# Reading a nanobody interface through its substitutions

The target is the RQC P-site tRNA stabilizing factor from unclassified Nitrospirota, and the binder is a nanobody.

Target sequence: MRLDLFLKTARLVKRRVVAQSLCEAGRVLVNGREARSSREIRTGDRIAVHYAARTVDIEVLIVPERPGRMNSPDLYRVLSETRVSGGEEPWKRSPS

Starting nanobody: QVQLVESGGGLVQAGGSLRLSCTASGYPFSLMTMAWYRQAPGKERELVAAISRDGETDYADSVKGRFTISRDNTKNTVSLQMDSLKPEDTAVYYCNAYVSDDVRGSSETFWGQGTQVTVSS

Folding the sequences together gives this model.
Amino acid sequence: MRLDLFLKTARLVKRRVVAQSLCEAGRVLVNGREARSSREIRTGDRIAVHYAARTVDIEVLIVPERPGRMNSPDLYRVLSETRVSGGEEPWKRSPS
Amino acid sequence: QVQLVESGGGLVQAGGSLRLSCTASGYPFSLMTMAWYRQAPGKERELVAAISRDGETDYADSVKGRFTISRDNTKNTVSLQMDSLKPEDTAVYYCNAYVSDDVRGSSETFWGQGTQVTVSS
Repeated sequence: MRLDLFLKTARLVKRRVVAQSLCEAGRVLVNGREARSSREIRTGDRIAVHYAARTVDIEVLIVPERPGRMNSPDLYRVLSETRVSGGEEPWKRSPS
Repeated sequence: QVQLVESGGGLVQAGGSLRLSCTASGYPFSLMTMAWYRQAPGKERELVAAISRDGETDYADSVKGRFTISRDNTKNTVSLQMDSLKPEDTAVYYCNAYVSDDVRGSSETFWGQGTQVTVSS
């Protein structure tokens, strides 16, 4: 399954074109490397998504053959999630 | 971080024109809904014009036919062309970006520092 379709199917983005734009901007990492929207995703892949004010890091558990056959929460697990505070240079957030 | 920088404000005589510009950085501009707001002294901040990601526009009734919002995704800019300016258009004008692509979190808004527009009679 393509990275952009996986992100939409997993409901990590609202629309597939959002996933494509984020990939183009270098805001999606697969296994620590910037990935194209066309990248083939496999079980065990680690995906980091850098949203406007949040970063979400996940591990792929299931790659469905077709979208909508499984519940979105079953496709991955969250490894970490961080929020970036406002301002020109965000302060590092203490773990809690 | 999303950063918005306005320019193009100043002093102009009634009936004149100004063009405001706002440059966005720190997030894909094509994913932002852009808007201009204004705040006159002693008044609440009000929406002036908005432009969606796909270029659809909306305007406050008080500026329809006089103001034109546009965007250039290649330059990461949104602009407000203000024609037939009136003294009641005097305000600080703020660039605004709206992002709602994070399904796991709430939508976010970002503001520029503002640029002063003064229309003398």

All structures here are computed, and each verdict rests on a prediction about the interface, with no affinity measured. Numbering runs sequentially along each chain, without an antibody scheme. Residues are the nanobody's unless marked as the target's.

The starting design docks through its CDR1 and CDR3 loops. In CDR1, Tyr27 nestles among target Leu22, Arg27, Tyr51 and Ala52, while Pro28 and Leu31 lie along a target helix. In CDR3, Val103 rests on target Arg11 and Lys14, and Asp102 and Arg104 form salt bridges with target Arg54 and Glu81, respectively.

Each mutant is built from, and compared with, the best design so far: the incumbent.

## CDR3 and the helix-facing side of CDR1

Problem: What does Asp101Tyr/Asp102Ile do in CDR3?

Solution: The mutant is predicted to bind worse. Asp101 lay against target Val18, while Asp102 met target Tyr51 and paired with target Arg54. Isoleucine cannot keep that salt bridge, a plausible cost, but the mutant cannot be placed reliably and neither substitution is isolated.

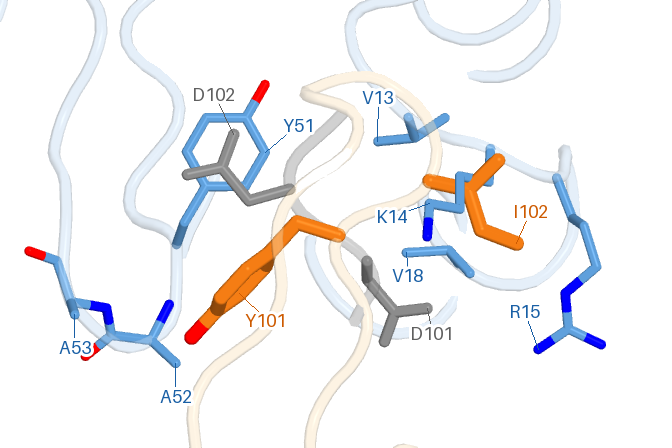
Asp101Tyr/Asp102Ile is overlaid on the incumbent's pose near target Val18 and Tyr51, with old side chains gray, new ones orange and target residues blue. These views use one predicted model apiece and draw its polar contacts as dashes; the description keeps to bonds found in a majority of the models.

Problem: How does Leu31Tyr/Asp101Ser, spanning CDR1 and CDR3, fare?

Solution: Predicted binding is worse. Leu31 fitted against target Val18, Ser21 and Leu22, a largely nonpolar patch that may suit leucine better than a larger, hydroxyl-bearing ring. The new contacts are uncertain, and Ser101 could also be responsible.

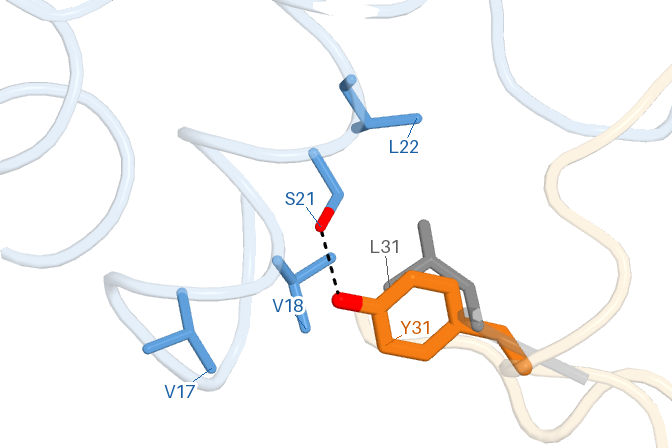
Leu31Tyr is shown beside target Val17, Val18, Ser21 and Leu22.

Problem: What follows from Ser100Trp alone, in CDR3?

Solution: It is predicted to bind worse. Ser100 made a backbone hydrogen bond to target Lys14. Tryptophan might disturb this loop's shape, but no dependable pose emerges to confirm it.

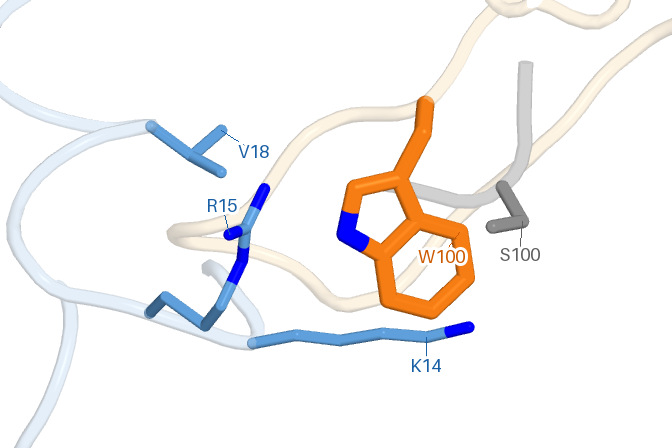
Ser100Trp is overlaid on the incumbent's pose near target Lys14, Arg15 and Val18.

Problem: Does Thr109Asp, late in CDR3, make a difference?

Solution: Predicted binding is about the same, so the incumbent stays. Neither residue keeps a consistent hold on the target. The pose shifts and Glu108 gains a salt bridge to target Arg83, without a clear net benefit.

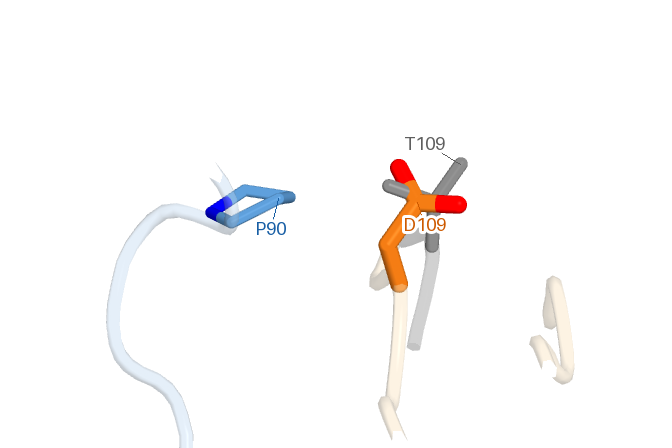
Thr109Asp is shown with target Pro90.

Problem: What about Gly26Asn/Asp102Val, in CDR1 and CDR3?

Solution: This pair is predicted to bind worse, and its docking is unresolved. Gly26 hydrogen-bonded through its backbone to target Arg27, perhaps helped by glycine's flexibility. Valine also removes the charge that paired with target Arg54. Either change could matter.

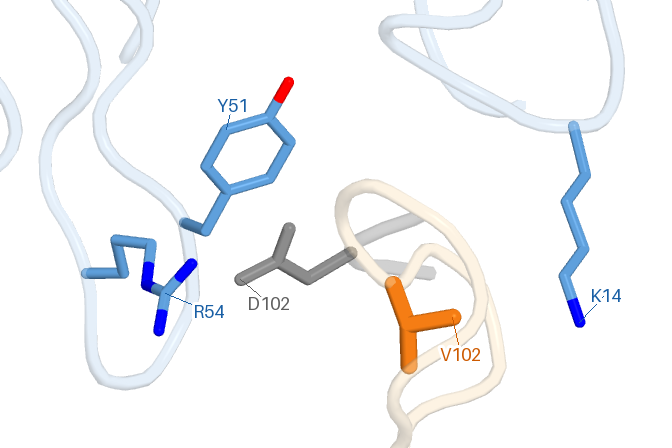
Asp102Val is shown with target Lys14, Tyr51 and Arg54.

## CDR2 and the neighboring loops

Problem: How does the design respond to Ser30Ile in CDR1?

Solution: Binding is predicted to be worse. Ser30 only grazed target Ser21, and the mutant has no trustworthy placement, so the contacts leave this result unexplained.

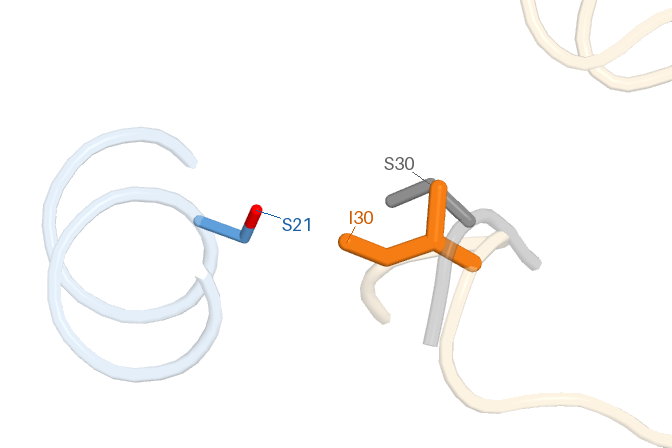
Ser30Ile is shown beside target Ser21.

Problem: Where does Ser52Ile/Arg53Ser/Thr109Asp, in CDR2 and CDR3, lead?

Solution: The mutant is predicted to bind worse. Arg53 sat near target Arg15, so removing its positive charge should ease repulsion, and Ser52 and Thr109 had no lasting contacts to lose. With the new pose uncertain, the cause is unclear.

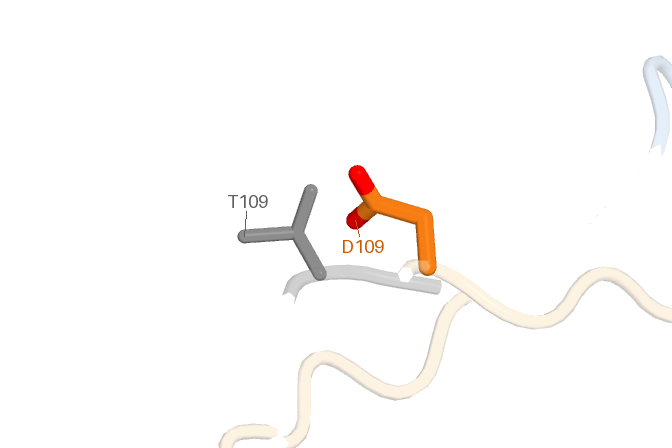
Thr109Asp is shown with no target residue close enough to draw.

Problem: What happens when Tyr27Glu/Arg53Tyr/Asp102Leu alters all three loops?

Solution: Worse binding is predicted, with no settled pose. A charged side chain replaces the ring that lay among target Leu22, Arg27, Tyr51 and Ala52, and leucine cannot pair with target Arg54. These costs may outweigh any relief near target Arg15.

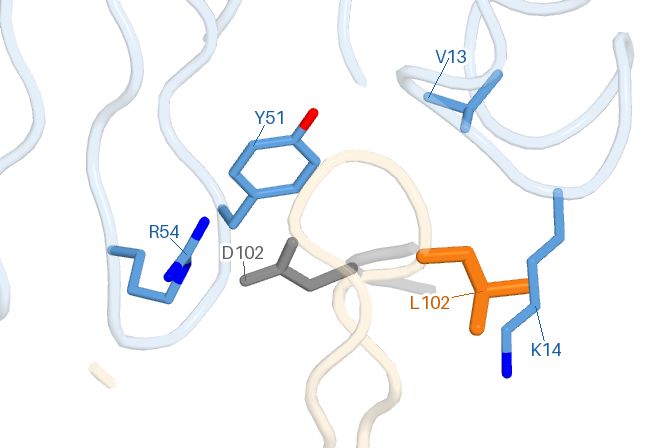
Asp102Leu is overlaid on the incumbent's pose near target Tyr51 and Arg54.

Problem: And Tyr27Leu/Asp102Gln, in CDR1 and CDR3?

Solution: It too is predicted to bind worse. Leucine lacks the broad face that Tyr27 offered its pocket, and glutamine lacks the charge that Asp102 offered target Arg54. Both explanations are inferences, since the mutant's contacts cannot be established.

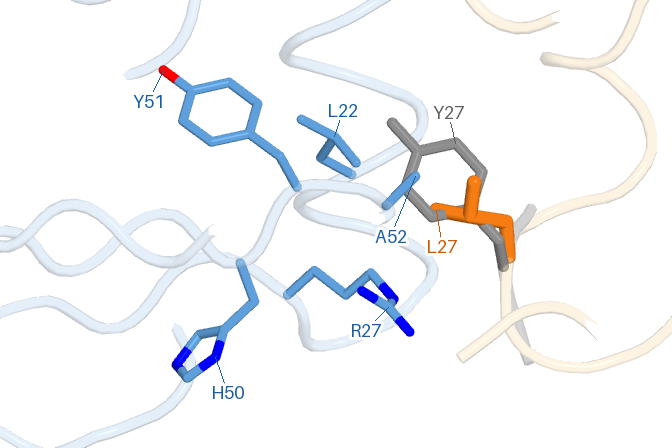
Tyr27Leu is overlaid on the incumbent's pose among target Leu22, Arg27, Tyr51 and Ala52.

## The middle of CDR3 and the interface rim

Problem: What is the effect of Arg53Asn/Asp101Phe/Gly105Tyr, in CDR2 and CDR3?

Solution: The prediction is worse binding, leaving the starting design as incumbent. The charge near target Arg15 goes, and rings replace Asp101, beside target Val18, and Gly105, which skimmed target Arg54. Crowding or lost flexibility is possible, though no reliable pose shows either.

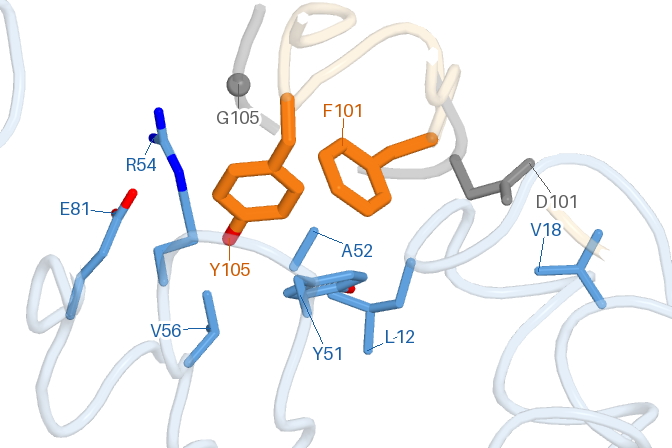
Asp101Phe/Gly105Tyr is shown with target Val18, Tyr51, Arg54 and Glu81.

Problem: What comes of Val103Pro in CDR3?

Solution: This mutant is predicted to bind far better and becomes the incumbent. Valine touched target Arg11 and Lys14; proline keeps both and adds target Leu12 and Val13. Its ring restricts the backbone and may hold CDR3 in a shape matching this target loop. Elsewhere, Asp58, Glu108 and Phe110 gain contact with target Trp91, Val84 and Ala53, respectively.

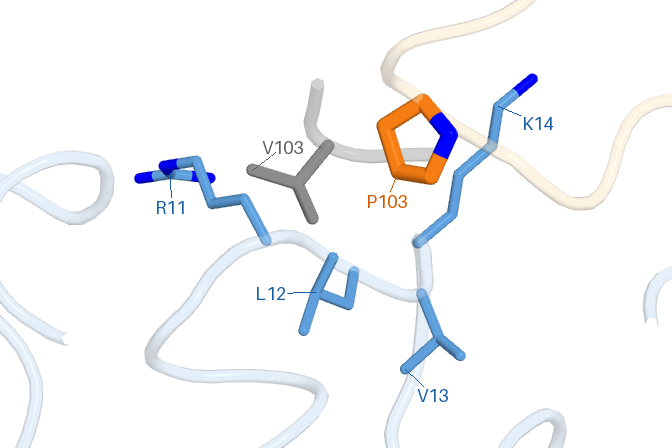
Val103Pro is shown against target Arg11, Leu12, Val13 and Lys14.

Problem: With Pro103 in place, how does Ser30Ile/Arg53Ser/Thr109Asp fare?

Solution: It is predicted to bind better, and all three substitutions carry forward. Ile30 brushes target Ser21 as serine did. Ser53 gives up arginine's faint contacts with target Arg15, Val18 and Ser96, and Asp109 loses threonine's contact with target Gly87.

The gain may come from a shift in pose. Asp101 now meets target Tyr51 and hydrogen-bonds to the backbone of target Ala52, and Glu108 pairs with target Arg83. Meanwhile Ala35 and Leu47 leave target Pro90, and Asp58 leaves target Trp91. No single substitution earns the credit. Each appeared earlier in a mutant that brought no gain, which suggests that context matters.

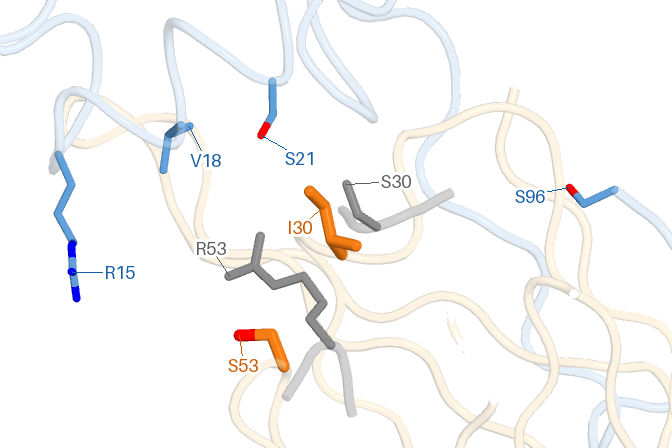
Ser30Ile/Arg53Ser is shown with target Arg15, Val18, Ser21 and Ser96.

## The polar side chains of CDR3

Problem: What does Asp101Ser do by itself?

Solution: Far worse binding is predicted. Aspartate leaned on target Tyr51 and hydrogen-bonded to the backbone of target Ala52. Serine makes only glancing contact with target Leu12, Val13, Val18 and Tyr51, and is probably too short to make that bond. Trp111 also loses contact with target Trp91.

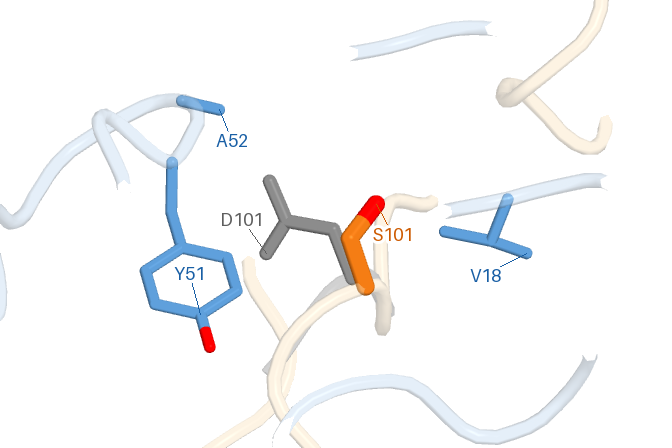
Asp101Ser is shown with target Val18, Tyr51 and Ala52.

Problem: How does Asp102Asn/Arg104Lys compare with the incumbent?

Solution: It is predicted to bind far worse. Asn102 still touches target Tyr51 but loses the salt bridge to target Arg54. Lys104, though positive, keeps neither arginine's bridge to target Glu81 nor its contact with target Val56, and Leu31 parts from target Leu22. Asp102 and Arg104 each also sat near a like charge, but their attractions apparently outweighed that cost. The two effects cannot be separated.

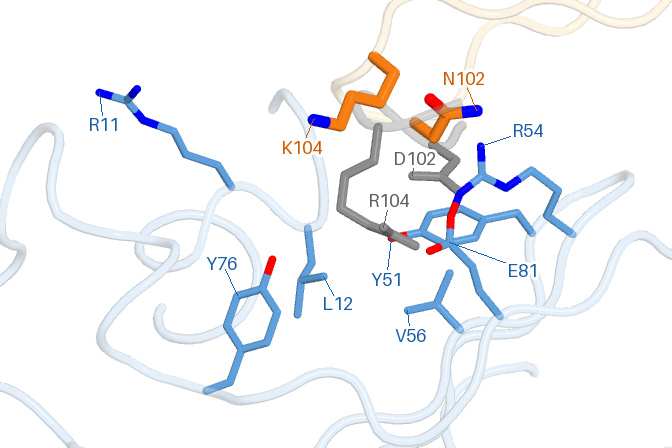
Asp102Asn/Arg104Lys is shown with target Tyr51, Arg54, Val56 and Glu81.

Problem: What results from Ser100Tyr/Asp109Asn?

Solution: The pair is predicted to bind better and gives the new incumbent. Tyr100 trades serine's hydrogen bond to target Lys14 for a light touch, position 109 remains without a stable partner, and Arg104 gains contact with target Leu12. The benefit may be indirect, as the substituted residues' own contacts do not explain it.

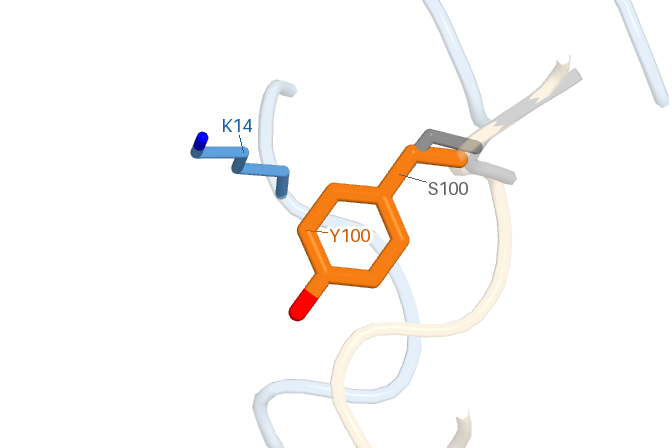
Ser100Tyr is shown beside target Lys14.

## Around target Tyr51 and Ala52

Problem: What does Tyr27Trp do in CDR1?

Solution: The mutant is predicted to bind far worse. Tryptophan retains tyrosine's neighbors, target Leu22, Arg27, Tyr51 and Ala52, yet Pro28, Leu31 and Val99 lose target Ala25, Leu22 and Ala52, respectively. The larger ring may wedge the surfaces apart, a cost that Tyr100's fuller contact with target Lys14 does not repay.

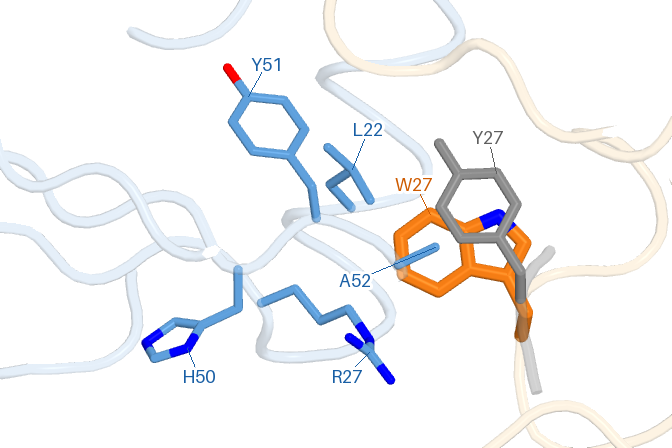
Tyr27Trp is shown among target Leu22, Arg27, His50, Tyr51 and Ala52.

Problem: How does Ile30His/Val99Met/Asp101Leu, in CDR1 and CDR3, turn out?

Solution: Predicted binding is worse, and the incumbent stays. His30 settles against target Ser21 with a hydrogen bond, and Met99 keeps valine's contact with target Ala52. In the shifted pose, Tyr27 bonds to the backbone of target His50, while Tyr100 and Asp102 press on target Lys14 and Arg54. However, Leu101, though still against target Tyr51, loses the hydrogen bond to target Ala52, and Glu108 loses its bridge to target Arg83. Given Asp101Ser, the missing bond is a reasonable suspect.

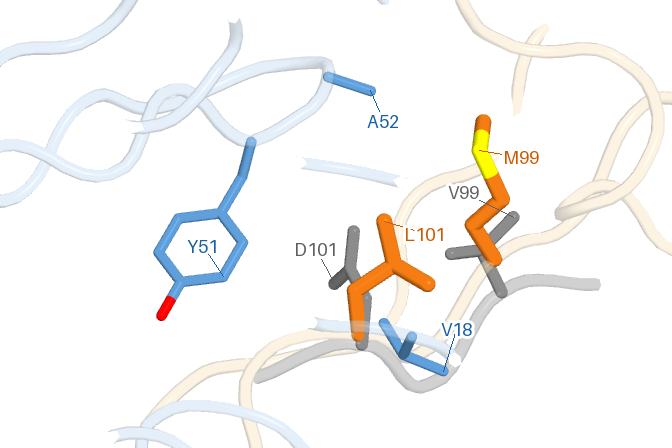
Val99Met/Asp101Leu is shown with target Val18, Tyr51 and Ala52.

## The whole interface

The best design carries Ser30Ile/Arg53Ser/Ser100Tyr/Val103Pro/Thr109Asn. It is predicted to bind far better than the start, with moderate confidence in its modelled interface.

Final nanobody: QVQLVESGGGLVQAGGSLRLSCTASGYPFILMTMAWYRQAPGKERELVAAISSDGETDYADSVKGRFTISRDNTKNTVSLQMDSLKPEDTAVYYCNAYVYDDPRGSSENFWGQGTQVTVSS

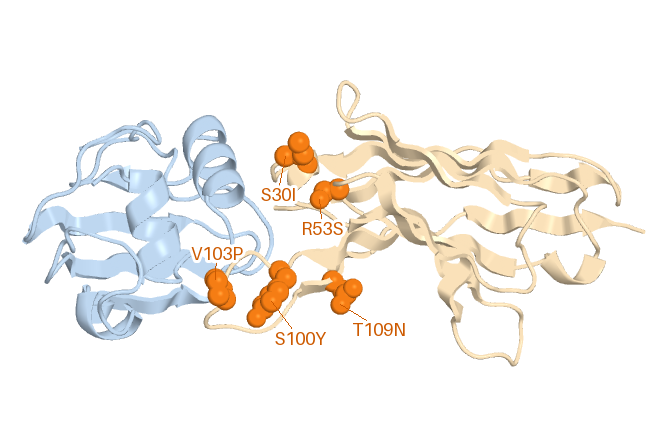
The final complex shows the target in pale blue and the nanobody in pale orange, with side chains that differ from the start as orange spheres.

In CDR1, the predictions favor tyrosine at 27, between the target's helix and its Tyr51 loop, with nonpolar Pro28 and Leu31 along the helix. In CDR3, they favor proline at 103 against target Arg11 through Lys14, the only gain traced to a single substitution. They also favor aspartate at 101 to reach the backbone of target Ala52, and Asp102 with Arg104 to complement target Arg54 and Glu81. Preferences at 30, 53, 100 and 109 are less certain, because those gains come only in combinations.

The same predictions argue against enlarging Tyr27 to tryptophan, shortening Asp101 to serine, or replacing the charged pair with look-alikes. Across this surface, they favor side chains that fit while preserving the packing and polar bonds around them.